Engineer: How does a nanobody grip a sheet where aromatic and aliphatic side chains lie among charged ones? The target is a DRBM domain-containing protein from Bacteroidota.

Target: MKTENFTEELHDVQGIKIRVITYQIGNEHYCHVYNLDPGAVIARAGSSTKDLAKQRALQKAKQRLLSATGNH

Starting nanobody: EVQLVESGGGLVQPGGSLRLSCAASGRTSGIIEMAWFRQAPGQEREFVAGIFWIIDRPLYADSVRGRFTNSRDNSKNTLYLQMNSLRAEDTAVYYCAALVYLGSGSGSDDDWEEYWGQGTLVTVSS

This is the structural model for those sequences.
């Protein structure tokens, strides 16, 4: 397995600090979103492009963060 | 197919130090991240420290930043957690976790699988 094009970004989503990791394996791009406090993974996604993988992971993360005030 | 074995837990006084180890074995070539979590009685499991394996980049929970240090030994596929300045609130069962890439290419959560160890107890008490 060969991982390429690793990137790391820090974002703020509605007052919650997140870490956004992207990387590529073969022709697929992957994105992981972590909550910086307490550091848990919130969402993961992949796509044929970096931008789509990031968009999908961020959309999942936003949905999960918004529903965190409700029941599991 | 990945096995994780934690060790190094024990009883220690406040202000003391412990070093936890997590040895990974089996199909370890797909590991992309390893992390430590902990769970105290009556609490949810919480992230402590992690490392994105291929770039050796650590991440820490705010509650342990400056006191705990993640490190790894690539030749042994072993993750270490050096815990210094321990406090009573650090008392918990500490779990090692590994995130393994499976290579399906679907772009869903099925592209990865999480593996967990059985945990090692850390007790900080005077």

Analyst: It has to cover greasy surface while accommodating those charges. All structures and binding effects here are computed, not measured, and may be mistaken.

Engineer: Starting from that nanobody as the working design, is Phe52Asn+Leu59Pro+Leu99Ala likely to harm binding?

Analyst: Yes, likely harmful. The original side chains meet the target's Phe6 and Ile21, Arg19, and Arg44, respectively. The variant has no reliable pose, but lost hydrophobic bulk is a plausible cause.

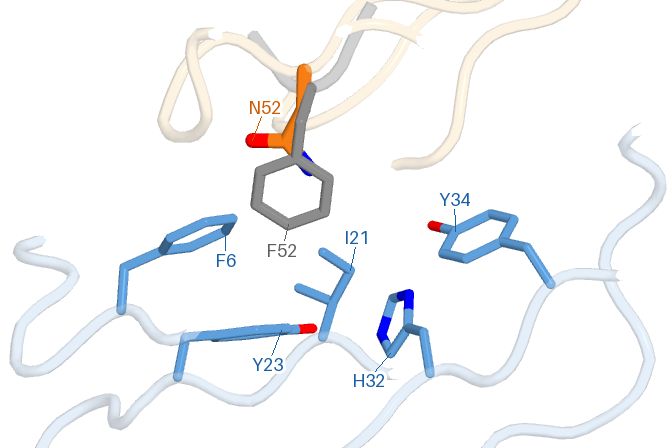
Phe52Asn overlaid on the earlier pose near target Phe6 and Ile21, with the old side chain gray, the new orange and target residues blue. These views use one predicted model apiece and draw its polar contacts as dashes; the text follows the consensus of the predictions, so the two can differ.

Engineer: Is Ile54Trp+Ile55Asn+Leu59Phe favourable or unfavourable?

Analyst: Neither; it is predicted neutral and is not kept. These CDR2 positions originally touch target Thr3, Phe6 and Arg19. The new contacts are uncertain, so gains could be masking losses.

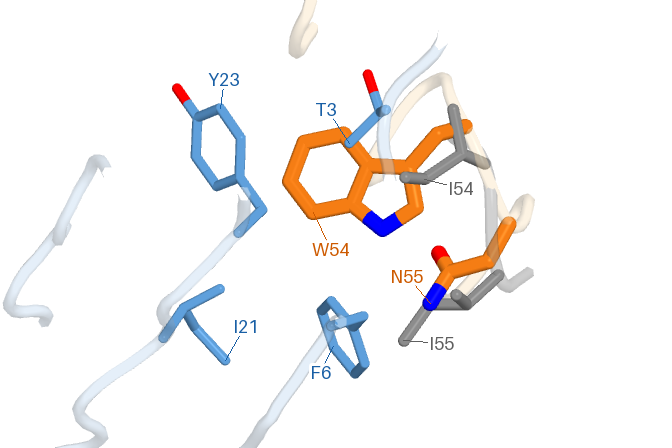
Ile54Trp+Ile55Asn near target Thr3 and Phe6.

Engineer: How does Leu59Ala+Gly105Leu stack up against the working design?

Analyst: Behind it, by prediction. Binder Leu59 rests on target Arg19, while binder Gly105 grazes target Glu28 and Tyr30. With no dependable pose, I can only suggest that alanine is too short or leucine crowds CDR3.

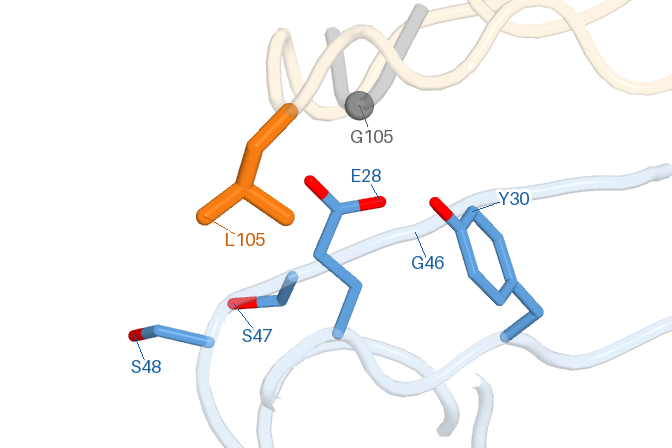
Gly105Leu near target Glu28 and Tyr30.

Engineer: Does Tyr101Pro+Trp112Leu bind less well?

Analyst: Yes, less well in the model. Binder Tyr101 hydrogen-bonds to target Tyr30, and binder Trp112 to target Tyr23 while covering its Tyr30, His32, Arg44 and Ala45. Placement is unresolved, but neither replacement side chain can make those bonds.

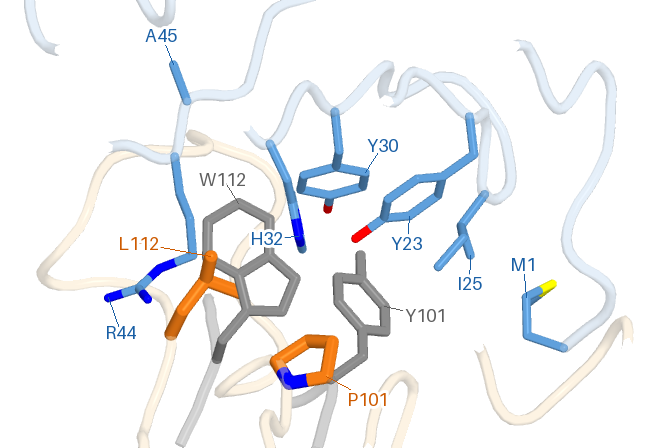
Tyr101Pro+Trp112Leu near target Tyr23, Tyr30 and Arg44.

Engineer: Is Ile32Trp+Glu33Phe bad news?

Analyst: Yes, predicted binding suffers. In CDR1, Ile32 lies against target Met1 and Tyr23, and Glu33 hydrogen-bonds to target Tyr34. Phenylalanine forfeits that bond and the rings may crowd, though no clear pose emerges.

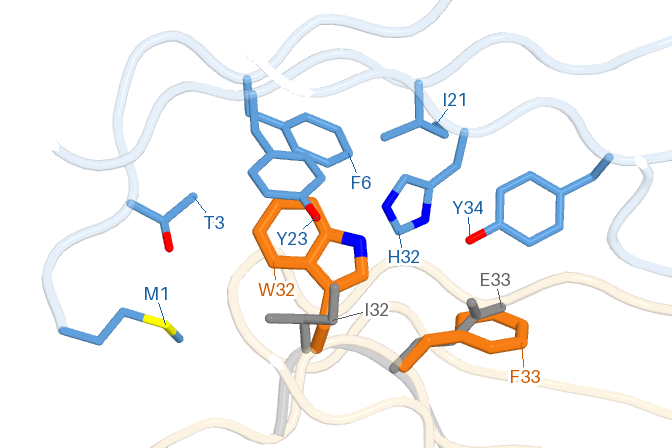
Ile32Trp+Glu33Phe overlaid on the earlier pose near target Met1, Tyr23 and Tyr34.

Engineer: Is Ile31Met+Tyr101Leu+Ser108Gly likely to be harmful?

Analyst: No, likely beneficial, and it becomes the working design. Binder Leu101 keeps tyrosine's contact with target Ile25 and Tyr30, giving up target Met1 and the hydrogen bond, so nonpolar contact may suffice. Binder position 31 still has no steady partner, and Gly108 now brushes target Lys60. No single swap can take the credit.

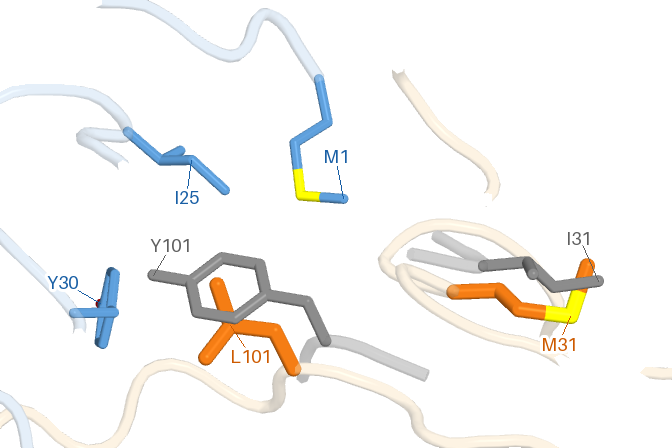
Ile31Met+Tyr101Leu with target Met1, Ile25 and Tyr30.

Engineer: Is Leu59Val+Glu114Asp favourable or unfavourable?

Analyst: Neither; it looks neutral in the model and is set aside. Valine still reaches target Arg19. The shorter aspartate loses the salt bridge to target Arg44, suggesting that bridge is dispensable.

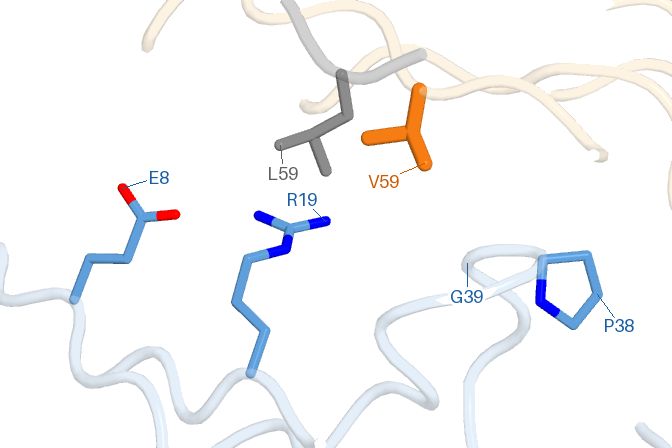
Leu59Val near target Arg19.

Engineer: How does Phe52Tyr+Asp109Gly compare with the working design?

Analyst: It is predicted far behind. Binder Phe52 nestles against target Phe6, Ile21 and Tyr23, and binder Asp109 pairs with the target's helical Lys60 and Arg64. The new geometry is uncertain; burying a hydroxyl or removing the charge could each be costly.

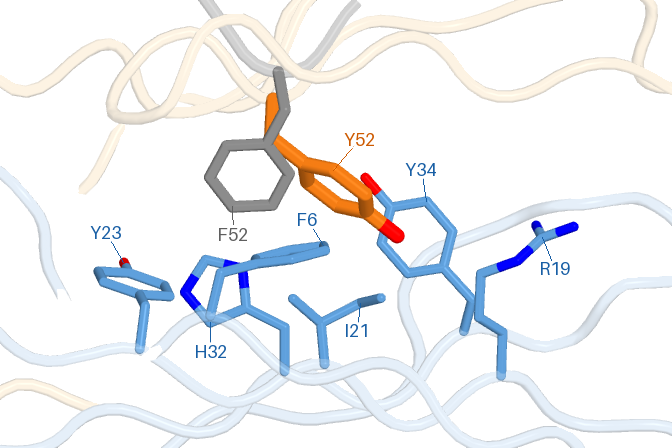
Phe52Tyr near target Phe6, Ile21 and Tyr23.

Engineer: Does Arg57Glu+Asp111Asn bind less well?

Analyst: Yes, far less well, by prediction. Binder Arg57 forms a salt bridge with target Glu8, whereas binder Asp111 only skims target Tyr30. Charge repulsion is the natural suspect, without a trustworthy pose to confirm it.

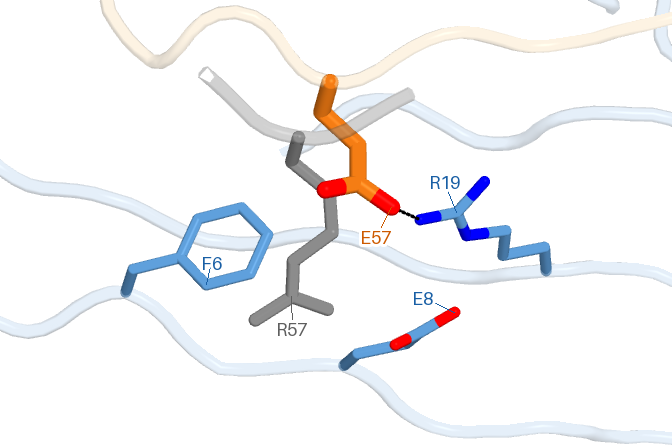
Arg57Glu near target Glu8.

Engineer: Is Ile55Leu+Leu101Gln+Trp112Ile bad news?

Analyst: Yes, expected binding suffers badly. The swaps reshape the side chain on target Phe6, put an amide by target Ile25, and remove the indole bonded to target Tyr23. Any could matter, and the variant cannot be placed reliably.

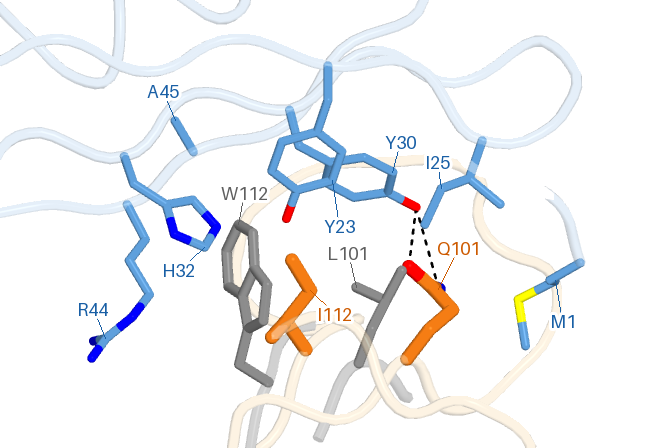
Leu101Gln+Trp112Ile near target Tyr23, Ile25 and Tyr30.

Engineer: Is Ile55Trp+Leu59Tyr likely to hurt?

Analyst: No, it likely helps, and both swaps are kept. Where isoleucine meets only target Phe6, binder Trp55 also reaches target Thr3 and Tyr23. Binder position 59 trades target Arg19 for Tyr34. Broad rings plausibly cover this sheet more fully.

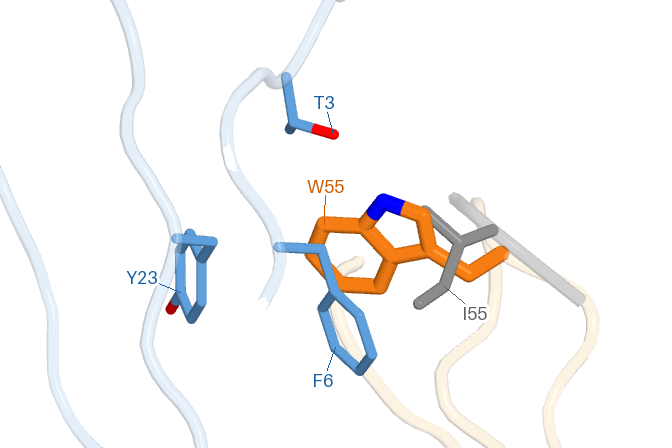
Ile55Trp near target Thr3, Phe6 and Tyr23.

Engineer: Is Gly30Gln+Tyr59Trp favourable or unfavourable?

Analyst: Strongly favourable in the prediction, making it the working design. Binder Trp59 keeps target Tyr34, adds target Arg19 and Gly39, and hydrogen-bonds to that glycine's backbone. The binder's framework also engages this loop: Ala61 bonds backbone to backbone with target Pro38, and Asp62 gains a backbone hydrogen bond to target Asp37. Binder position 30 goes from no steady contact to grazing target Met1, so the indole seems the likelier contributor, though the trial does not isolate it.

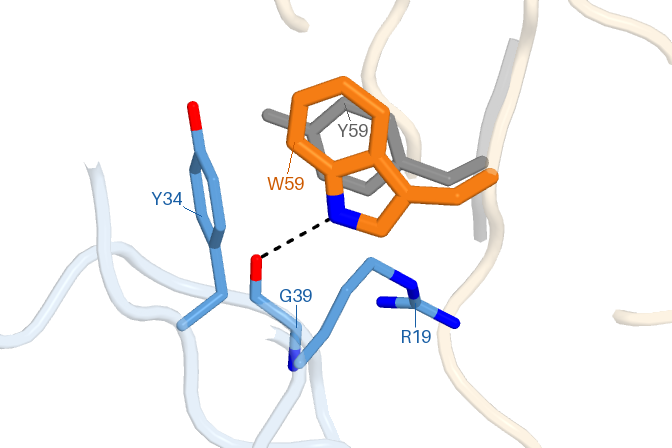
Tyr59Trp near target Arg19, Tyr34 and Gly39.

Engineer: How does Met31Phe+Leu101Gln stack up?

Analyst: Far behind on computed binding. Either residue at binder position 31 hardly reaches target Met1. Binder Gln101 retains target Ile25 and Tyr30, adding Met1 and a hydrogen bond to Tyr23, and binder Glu33 gains a salt bridge to target Arg44. The contacts don't explain the drop; stripping water from the amide might.

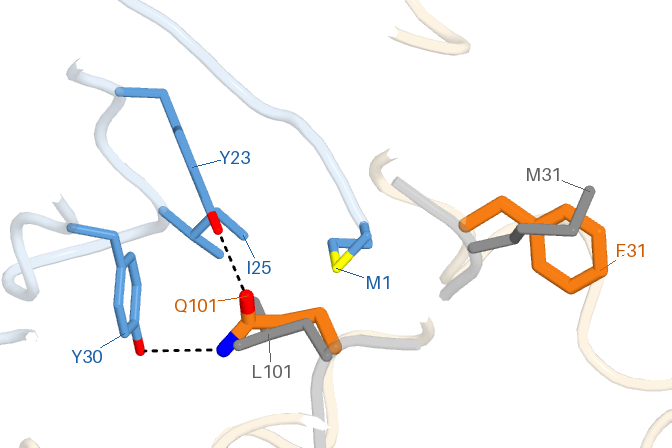
Met31Phe+Leu101Gln near target Met1, Tyr23, Ile25 and Tyr30.

Engineer: Does Leu99Gln+Gly107Glu bind less well?

Analyst: Yes, much less well as modelled. Binder position 99 stays against target Arg44, but position 107 exchanges its backbone pairing with target Gly46 for a hydrogen bond and contact with target Arg56. Binder Leu101 also leaves target Ile25, and binder Trp112 loses its bond to target Tyr23. Replacing the flexible glycine may shift CDR3.

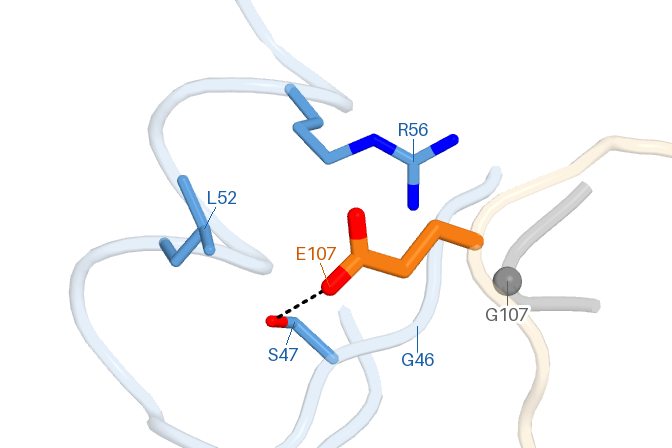
Gly107Glu near target Gly46 and Arg56.

Engineer: Is Glu33Leu+Ile54Ala bad news?

Analyst: Yes, predicted binding falls sharply. Leucine cannot reproduce glutamate's hydrogen bond to target Tyr34, and alanine offers less than isoleucine to target Met1 and Thr3. Both explanations are inferences, since the pose is unsettled.

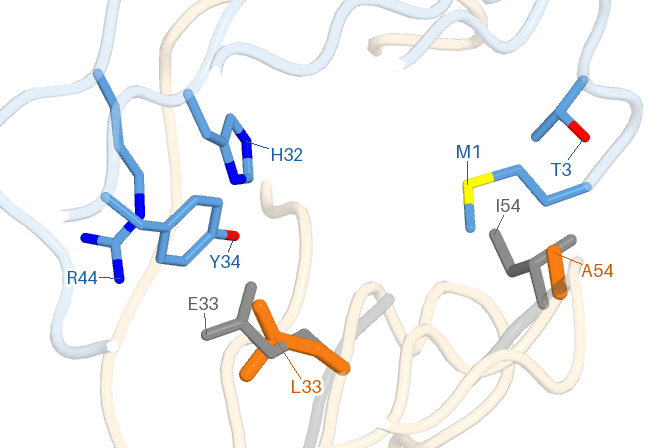
Glu33Leu+Ile54Ala overlaid on the earlier pose near target Met1, Thr3 and Tyr34.

Engineer: Is Trp55Ile+Trp59Leu likely to be harmful?

Analyst: Yes, likely very harmful. Restoring the starting residues shrinks their contacts to target Phe6 and Arg19, respectively. Binder Ala61 also releases target Pro38, and binder Phe47 leaves target Ala40. This supports the tryptophans as a pair, perhaps partly because they help seat the framework.

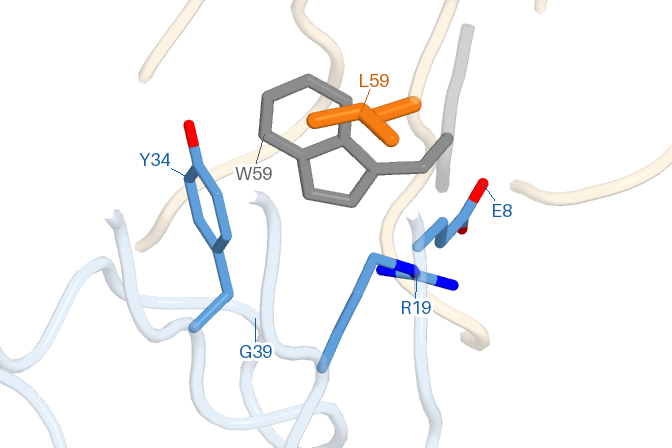
Trp59Leu near target Arg19, Tyr34 and Gly39.

Engineer: Is Phe52Leu+Arg57Val+Trp59Leu favourable or unfavourable?

Analyst: Strongly unfavourable, by prediction. Binder Leu52 holds target Ile21 and Tyr34 but loses Phe6. Binder Val57 still touches target Phe6 but cannot pair with Glu8, and binder Leu59 gives up target Gly39. Smaller aliphatic side chains seem to preserve some contact while sacrificing reach and polar anchors.

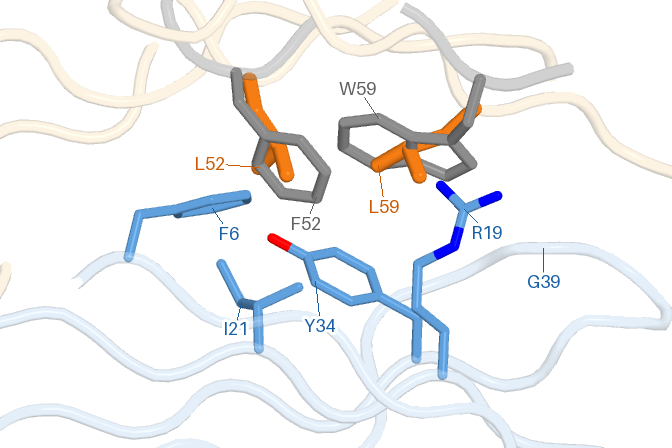
Phe52Leu+Trp59Leu near target Phe6, Ile21, Tyr34 and Gly39.

Engineer: Which design is best overall?

Analyst: The one carrying Gly30Gln+Ile31Met+Ile55Trp+Leu59Trp+Tyr101Leu+Ser108Gly. It is predicted to bind far better than the start, with a confidently modelled interface.

Final nanobody: EVQLVESGGGLVQPGGSLRLSCAASGRTSQMIEMAWFRQAPGQEREFVAGIFWIWDRPWYADSVRGRFTNSRDNSKNTLYLQMNSLRAEDTAVYYCAALVLLGSGSGGDDDWEEYWGQGTLVTVSS

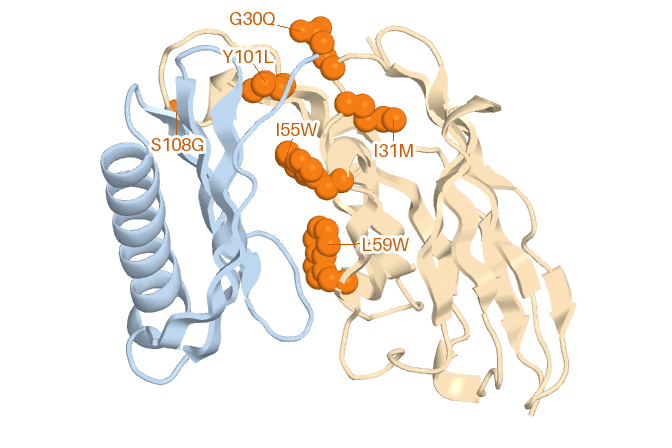
The final complex, with the target pale blue, the binder pale orange and side chains that differ from the start as orange spheres.

Engineer: What does this target want from a binder?

Analyst: The predictions favour broad aromatics in CDR2: Phe52 and Trp55 around target Phe6, and Trp59 reaching from target Tyr34 to the backbone of Gly39. In CDR3, they favour nonpolar Leu101 against target Ile25 and Tyr30, Trp112 bonded to target Tyr23, and Gly107 paired with target Gly46. The binder's Glu33, Arg57 and Asp109 supply polar partners for the target's Tyr34, Glu8, and Lys60 with Arg64, respectively.

They argue against shrinking those aromatics, removing or reversing those charges, and placing glutamine at binder position 101 or glutamate at 107. Because the swaps come in groups, each single-position preference remains an inference.